# Fitting a nanobody to a basic, aromatic patch on an aldolase

How do you grip a surface where positive charges sit among oily side chains? Arginine and lysine need water or polar partners, while phenylalanine, leucine and isoleucine favor burial. A nanobody faces both demands at this site on 2,4-dihydroxyhept-2-ene-1,7-dioic acid aldolase from Rhodobacterales.

Target sequence: MADDLSSTGRFATGQAYRYMVQLCKHFAHKIPAEVEGDTGSIRFDLGTARLTASPAELTCAVSGADAAAVATLQDIIDRHLARFAFREGFANMDWSPAA

Starting nanobody: QVQLVESGGGLVQAGGSLRLSCAASGFTDNISFSGWYRQAPGKQRELVAAIFDDGDTNYADFVKGRFTISRGNAKNTVYLQMNSLSVEDTAVYYCATLIWDKVLGYDIEYWGQGTQVTVSS

This is the structural model for those sequences.
Amino acid sequence: MADDLSSTGRFATGQAYRYMVQLCKHFAHKIPAEVEGDTGSIRFDLGTARLTASPAELTCAVSGADAAAVATLQDIIDRHLARFAFREGFANMDWSPAA
Amino acid sequence: QVQLVESGGGLVQAGGSLRLSCAASGFTDNISFSGWYRQAPGKQRELVAAIFDDGDTNYADFVKGRFTISRGNAKNTVYLQMNSLSVEDTAVYYCATLIWDKVLGYDIEYWGQGTQVTVSS
Repeated sequence: MADDLSSTGRFATGQAYRYMVQLCKHFAHKIPAEVEGDTGSIRFDLGTARLTASPAELTCAVSGADAAAVATLQDIIDRHLARFAFREGFANMDWSPAA
Repeated sequence: QVQLVESGGGLVQAGGSLRLSCAASGFTDNISFSGWYRQAPGKQRELVAAIFDDGDTNYADFVKGRFTISRGNAKNTVYLQMNSLSVEDTAVYYCATLIWDKVLGYDIEYWGQGTQVTVSS
């Protein structure tokens, strides 16, 4: 925890709340995932993802023990958003460098 | 190990129909997403239809109600019923699945090898 790395991804979209809910509901069948208001959380074995939805943007902060964990979490989020947001041509979030 | 095998492709006249199948060996209880993608020569691969573990479906705009994605009773097979085919539908069709890995604690993506669909005028 004290040594965790994190990265924040951004996705400009008018559908941010819908995608946040879709992500959290998808994972909630298998692992702890919740939506509270405009925020969501997903707790993977390898780390966490915390989402925030605004009218114009979805953000996702992933946190893990090392760079490999962070990269895996980024890929997990990107793969799922690509399926939910395929009509918008989504490929990946704009991820900050892991730090 | 998971293997995806597509079948049902072939040559068909415009206006005709094909039914594509994708069979997954191994894990039927852990499939969280199945989808059909296509790639025509010189074009990027594009999603055609998706079905999620809750049964919700999604279709690309170019489908225009002509295709239907469905899952078999055992959930190890996904189908794409393609009706009213046109020459623009000619492509290699791939199935893809997301399968939950209990050890890793997240989904792993698998792809089939593709099946050719050719629509003649």

Nothing here has been measured in a lab: every structure and every change in binding is a model's prediction. Each round mutates the best design so far, called the template, and is compared with it. Residues are numbered sequentially along each chain, not by an antibody scheme.

## Round 1: E109Q

E109Q decreases predicted affinity. In the binder's CDR3 loop, Glu109 lies against target Arg79 and forms a salt bridge with Arg83. Glutamine has a similar shape but no charge, and the variant has no reliable modelled pose, which suggests that the ion pair matters.

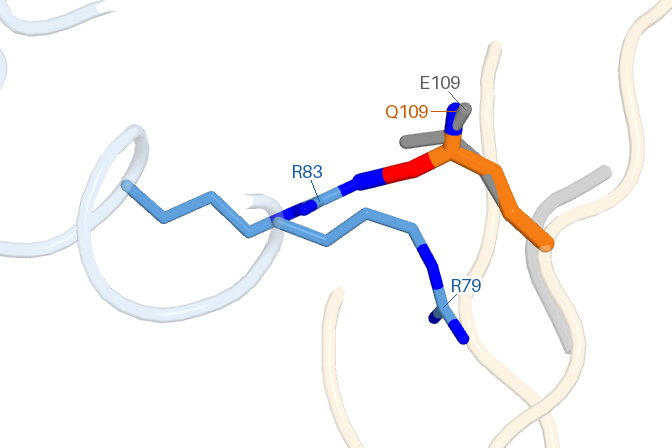
E109Q beside target Arg79 and Arg83, with the old side chain gray, the new one orange and target residues blue. Here and below, any dashes link polar atoms that lie close in one sampled model; the text counts only contacts that most of the models share.

## Round 2: S32T

With S32T, computed binding goes up, and the variant becomes the template. Serine and threonine at this CDR1 position both only graze target His26, so the contacts do not explain the gain.

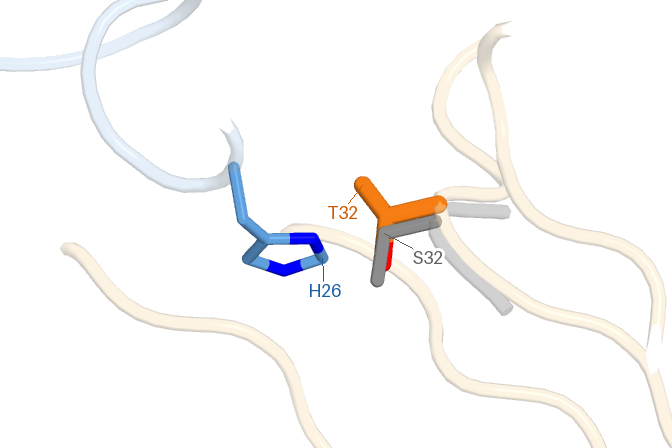
S32T with target His26.

## Round 3: D107L

Predicted affinity decreases sharply with D107L. CDR3's Asp107 hydrogen-bonds to target His26 and His80 and makes a backbone hydrogen bond to Arg79. Leucine's side chain cannot hydrogen-bond to histidines, a likely reason the variant cannot be placed with confidence.

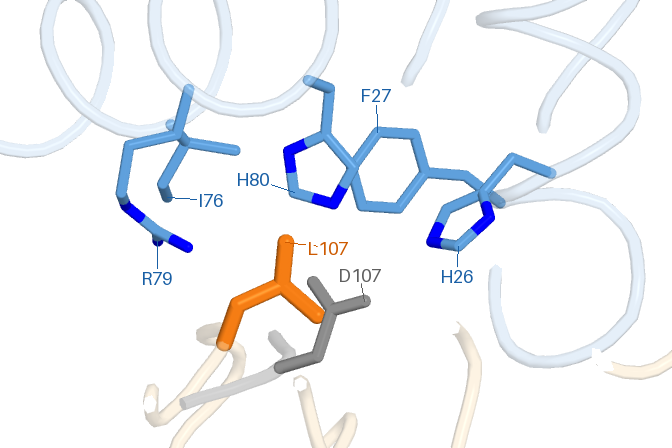
D107L laid onto the earlier pose, with target His26, Phe27, Ile76, Arg79 and His80.

## Round 4: F52Y+N58D

F52Y+N58D increases predicted affinity, and both CDR2 mutations join the template. Binder Phe52 contacts target Arg83 and Phe84, whereas tyrosine retains only Phe84. Binder Asp58 rests on target Phe86 as asparagine does, and adds a salt bridge to Arg87. That bridge is a plausible contributor, but this round cannot separate the two mutations.

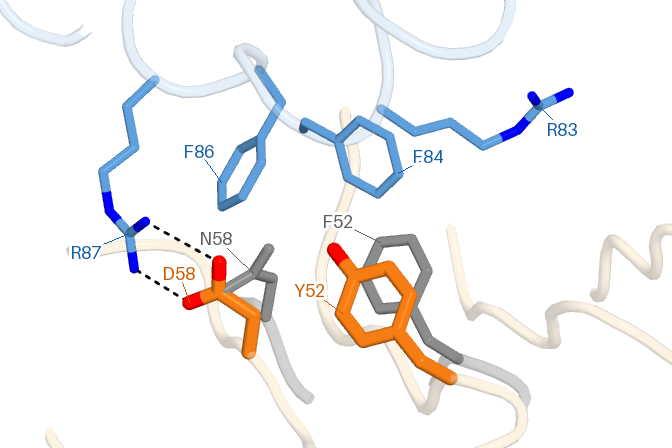
F52Y+N58D with target Arg83, Phe84, Phe86 and Arg87.

## Round 5: G105Y

Computed binding goes down steeply with G105Y. CDR3's Gly105 only brushes target Ile31, Phe44 and Asp45, and the tyrosine variant yields no trustworthy complex. There may be no room for a ring, or the loop may need backbone angles that glycine adopts most easily.

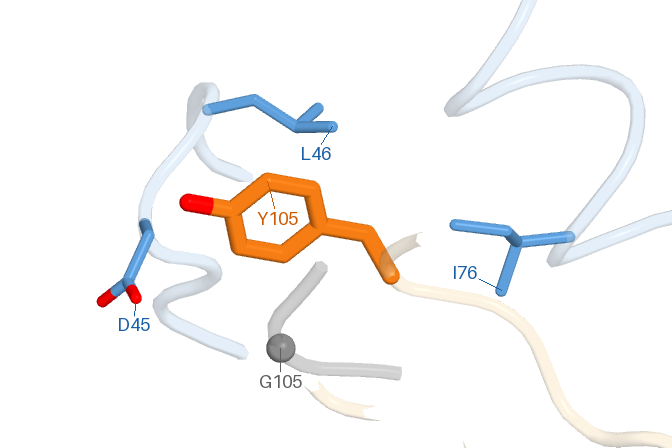
G105Y with target Asp45, Leu46 and Ile76.

## Round 6: F33Y+E109Y

F33Y+E109Y greatly decreases predicted affinity. Both binder positions engage target Arg83, CDR1's Phe33 by packing and Glu109 by a salt bridge. With two tyrosines, the pose becomes uncertain. Losing the charge would fit round 1, though the added hydroxyl at position 33 could also contribute.

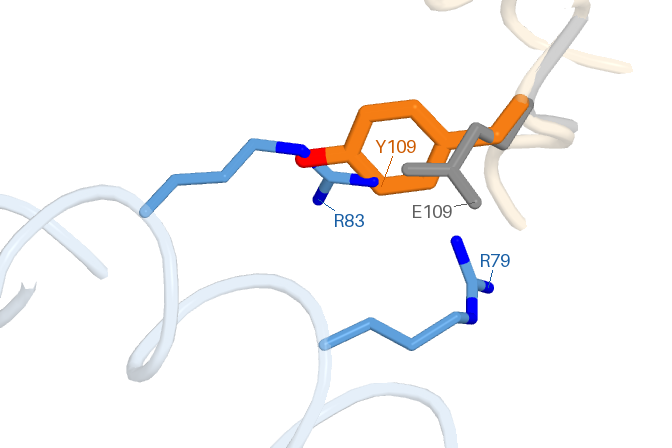
E109Y laid onto the earlier pose, with target Arg79 and Arg83.

## Round 7: N30D

Predicted affinity increases with N30D, which is carried forward. CDR1's Asn30 hardly reaches target Lys30, but aspartate settles against it and forms a salt bridge. The neighboring binder Asp29 also gains a bridge to that lysine, so the benefit probably comes from two carboxylates sharing one positive partner.

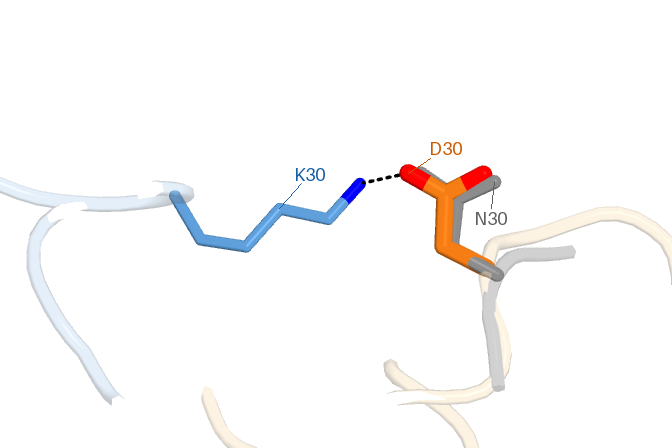
N30D with target Lys30.

## Round 8: D58N

Under the reversion D58N, computed binding goes down. Binder Asn58 still sits on target Phe86, but the salt bridge to Arg87 becomes a hydrogen bond. This isolates one half of round 4 and suggests that the charge itself helps. The template keeps Asp58.

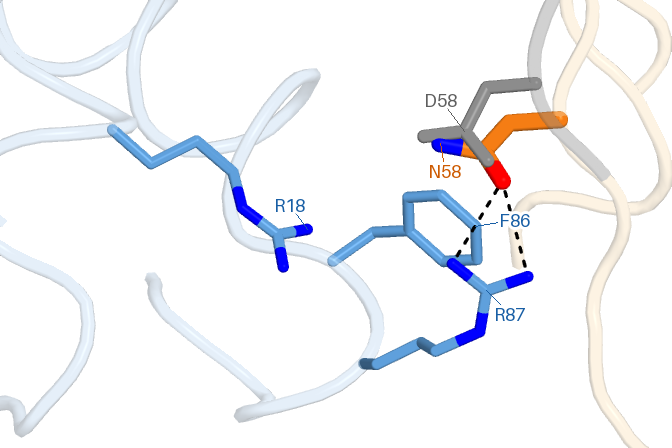
D58N with target Arg18, Phe86 and Arg87.

## Round 9: L98D+W100Y

L98D+W100Y brings a large decrease in predicted affinity. In CDR3, position 98 trades leucine's packing against target His80 and Arg83 for a salt bridge to Arg83. Binder Trp100 covers target Phe27, Lys30 and Ile31, while tyrosine misses Phe27. Elsewhere, binder Glu109 gains contact with target Arg79, and binder Asp29 loses its bridge to Lys30. The new ion pair apparently cannot offset these losses.

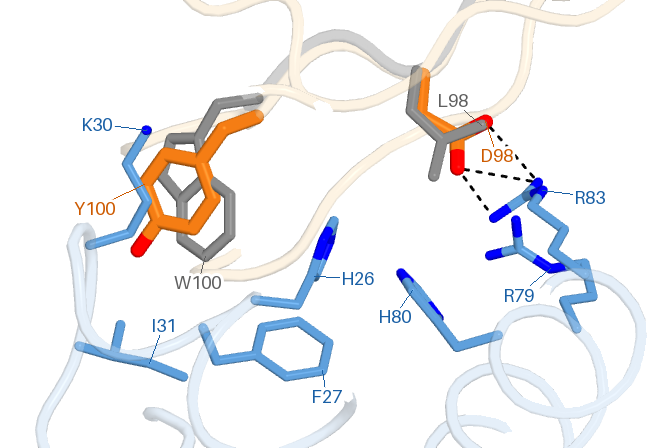
L98D+W100Y with target His26, Phe27, Lys30, Ile31, Arg79, His80 and Arg83.

## Round 10: W100Y

With W100Y alone, computed binding goes far down. The variant lacks a dependable pose, perhaps because tyrosine's single ring cannot span target Phe27, Lys30 and Ile31 as tryptophan's fused rings do. Since this mutation suffices for a large loss, the effect of L98D remains unknown.

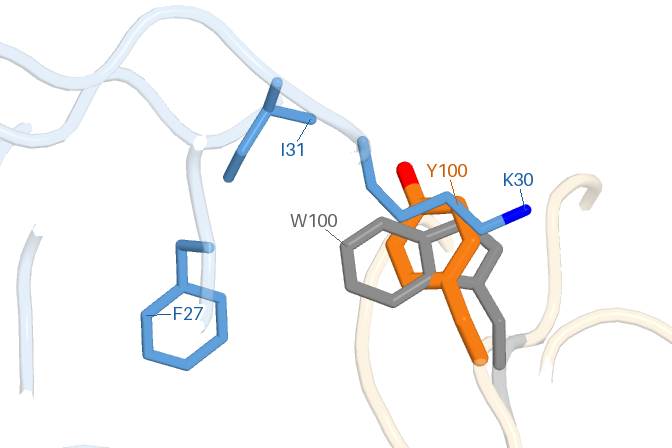
W100Y laid onto the earlier pose, with target Phe27, Lys30 and Ile31.

## Round 11: G105Y

G105Y, now on the template carrying N30D, again decreases predicted affinity sharply. Glycine's light contacts with target Ile31, Phe44 and Asp45 give way to an uncertain pose. The added charge in CDR1 does not rescue it.

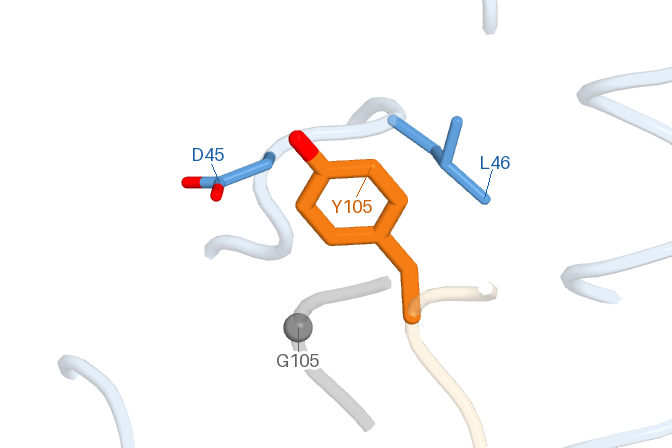
G105Y with target Asp45 and Leu46.

## Round 12: Y52L+Y106F

Computed binding goes down with Y52L+Y106F. Binder Leu52 still meets target Phe84, and CDR3's Phe106 keeps tyrosine's contacts with target Phe44, Leu46, Thr72 and Ile76. These unchanged partners leave the loss unexplained. It could stem from the missing ring at 52, the missing hydroxyl at 106, or both.

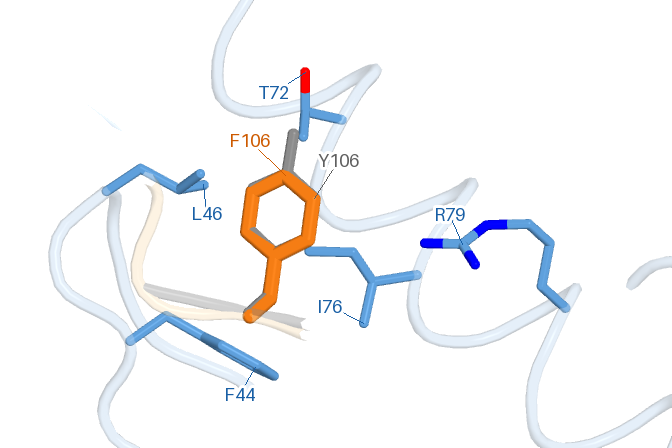
Y106F with target Phe44, Leu46, Thr72, Ile76 and Arg79.

## Round 13: W100I

W100I decreases predicted affinity by a wide margin. Isoleucine is hydrophobic, yet no convincing complex emerges. Oiliness alone seems insufficient for target Phe27, Lys30 and Ile31, where tryptophan offers a broad, flat face.

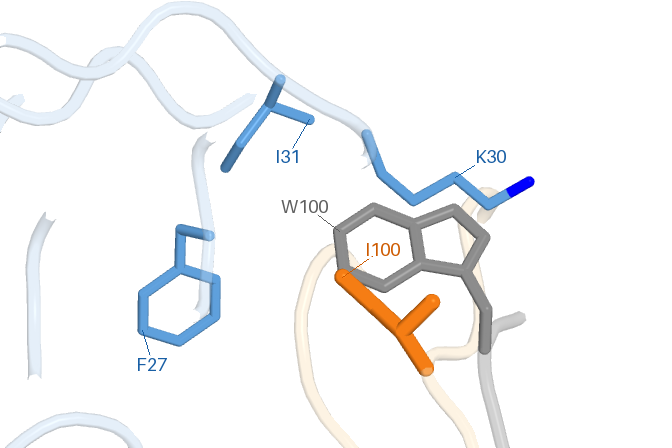
W100I with target Phe27, Lys30 and Ile31.

## Round 14: T32R

Predicted affinity decreases with T32R. Where binder Thr32 skims target His26, arginine presses against His26 and Lys30 and hydrogen-bonds to the His26 backbone. These additions may be outweighed by the cost of confining a long, positive side chain beside a lysine.

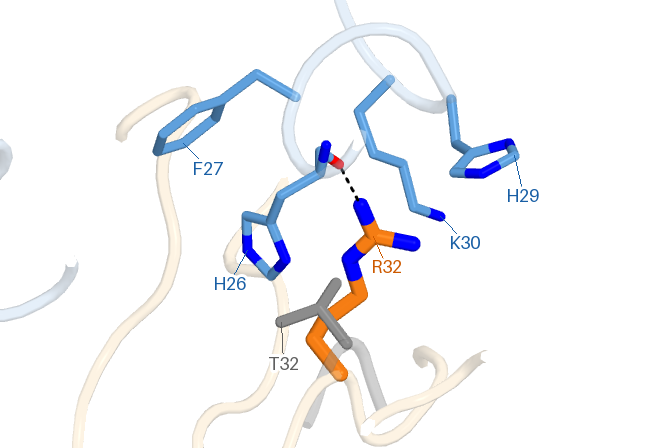
T32R with target His26, Phe27, His29 and Lys30.

## Round 15: W100E

With W100E, computed binding goes down heavily. Glutamate could in principle pair with target Lys30, but the model finds no reliable placement. Like tyrosine and isoleucine, it probably cannot replace tryptophan's broad coverage, and its charge is a poor match for target Phe27 and Ile31.

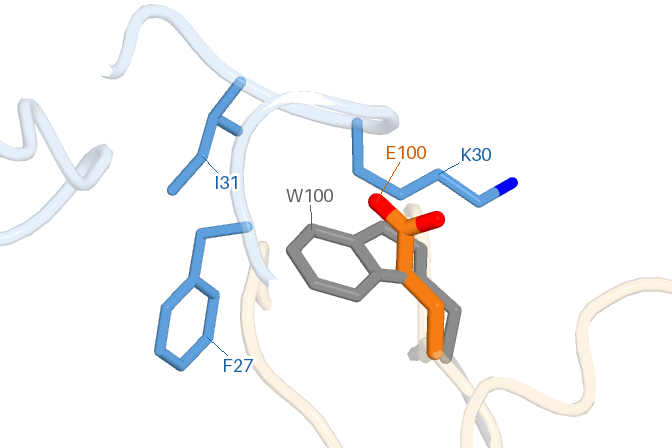
W100E laid onto the earlier pose, with target Phe27, Lys30 and Ile31.

## Round 16: D53F+D107N

Predicted affinity decreases greatly with D53F+D107N. CDR2's Asp53 makes only glancing contact with target His26 and His29, while binder Asp107 hydrogen-bonds to His26 and His80. The variant loses both charges, and its pose is unresolved. Asparagine may partner the histidines less well, but the bulky phenylalanine could equally be responsible.

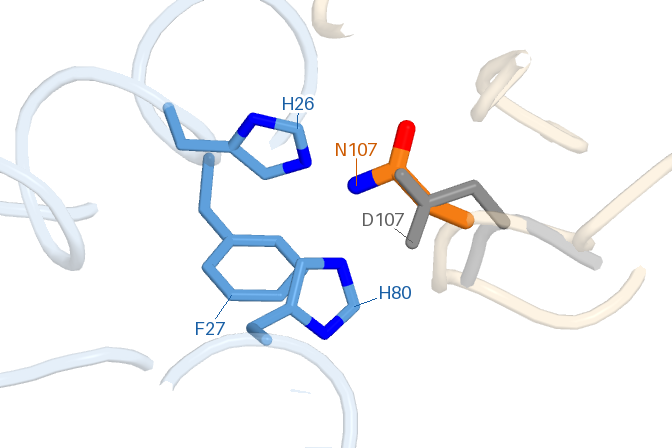
D107N with target His26, Phe27 and His80.

## Round 17: D107W

D107W sends computed binding far down. A large ring system replaces the compact carboxylate linking target His26 and His80, and the binding geometry becomes doubtful. As with leucine, lost hydrogen bonds are a likely cause, perhaps compounded by crowding.

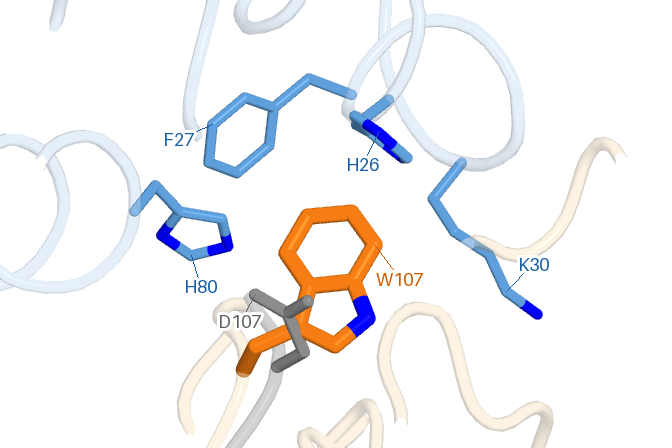
D107W with target His26, Phe27, Lys30 and His80.

## Round 18: Y106L

Y106L decreases predicted affinity steeply. Binder Tyr106 nestles among target Phe44, Leu46, Thr72 and Ile76, whereas the leucine variant has no well-defined pose. The shorter side chain probably cannot fill this largely nonpolar patch.

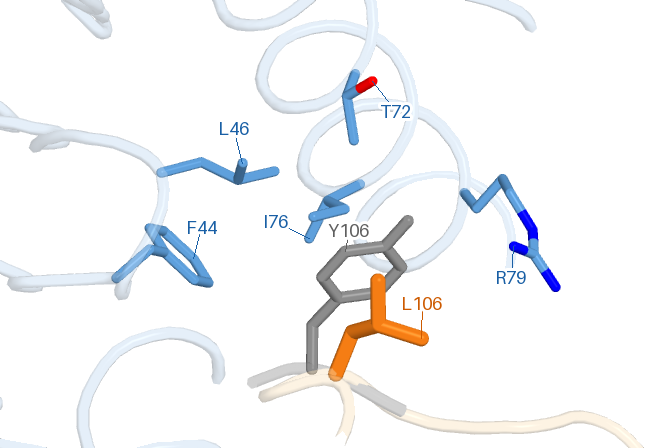
Y106L with target Phe44, Leu46, Thr72, Ile76 and Arg79.

## The final design: N30D+S32T+F52Y+N58D

The best design is the template from round 7, with a confidently modelled interface and much higher predicted affinity than the start.

Final sequence: QVQLVESGGGLVQAGGSLRLSCAASGFTDDITFSGWYRQAPGKQRELVAAIYDDGDTDYADFVKGRFTISRGNAKNTVYLQMNSLSVEDTAVYYCATLIWDKVLGYDIEYWGQGTQVTVSS

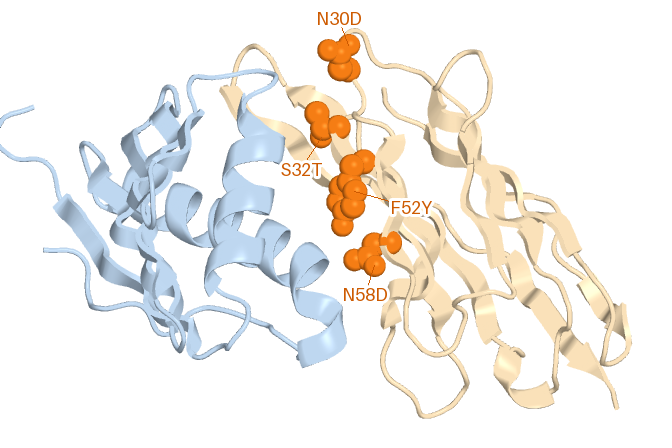
The whole final complex, with the target pale blue, the binder pale orange and side chains that differ from the start as orange spheres.

## What this target wants

The predictions favor a CDR3 with two aromatic anchors: Trp100 across target Phe27, Lys30 and Ile31, and Tyr106 against target Phe44, Leu46, Thr72 and Ile76. They also favor keeping the binder's small Gly105 and its Asp107, which links target His26 and His80.

Around this core, the preferred binder answers positive charges with acids: Asp29 and Asp30 for target Lys30, Asp58 and framework Asp61 for target Arg87, and Glu109 for target Arg83. Binder Phe33, Leu47, Tyr52 and Leu98 supply further packing, though none is tested alone. Threonine leads at binder position 32, for unclear reasons.

The predictions argue against shrinking either anchor, putting a bulky ring at binder position 105, making 107 hydrophobic, neutralizing 58 or 109, or placing arginine at 32. Added negative charge is expected to help where it meets a target lysine or arginine and leaves the existing packing intact.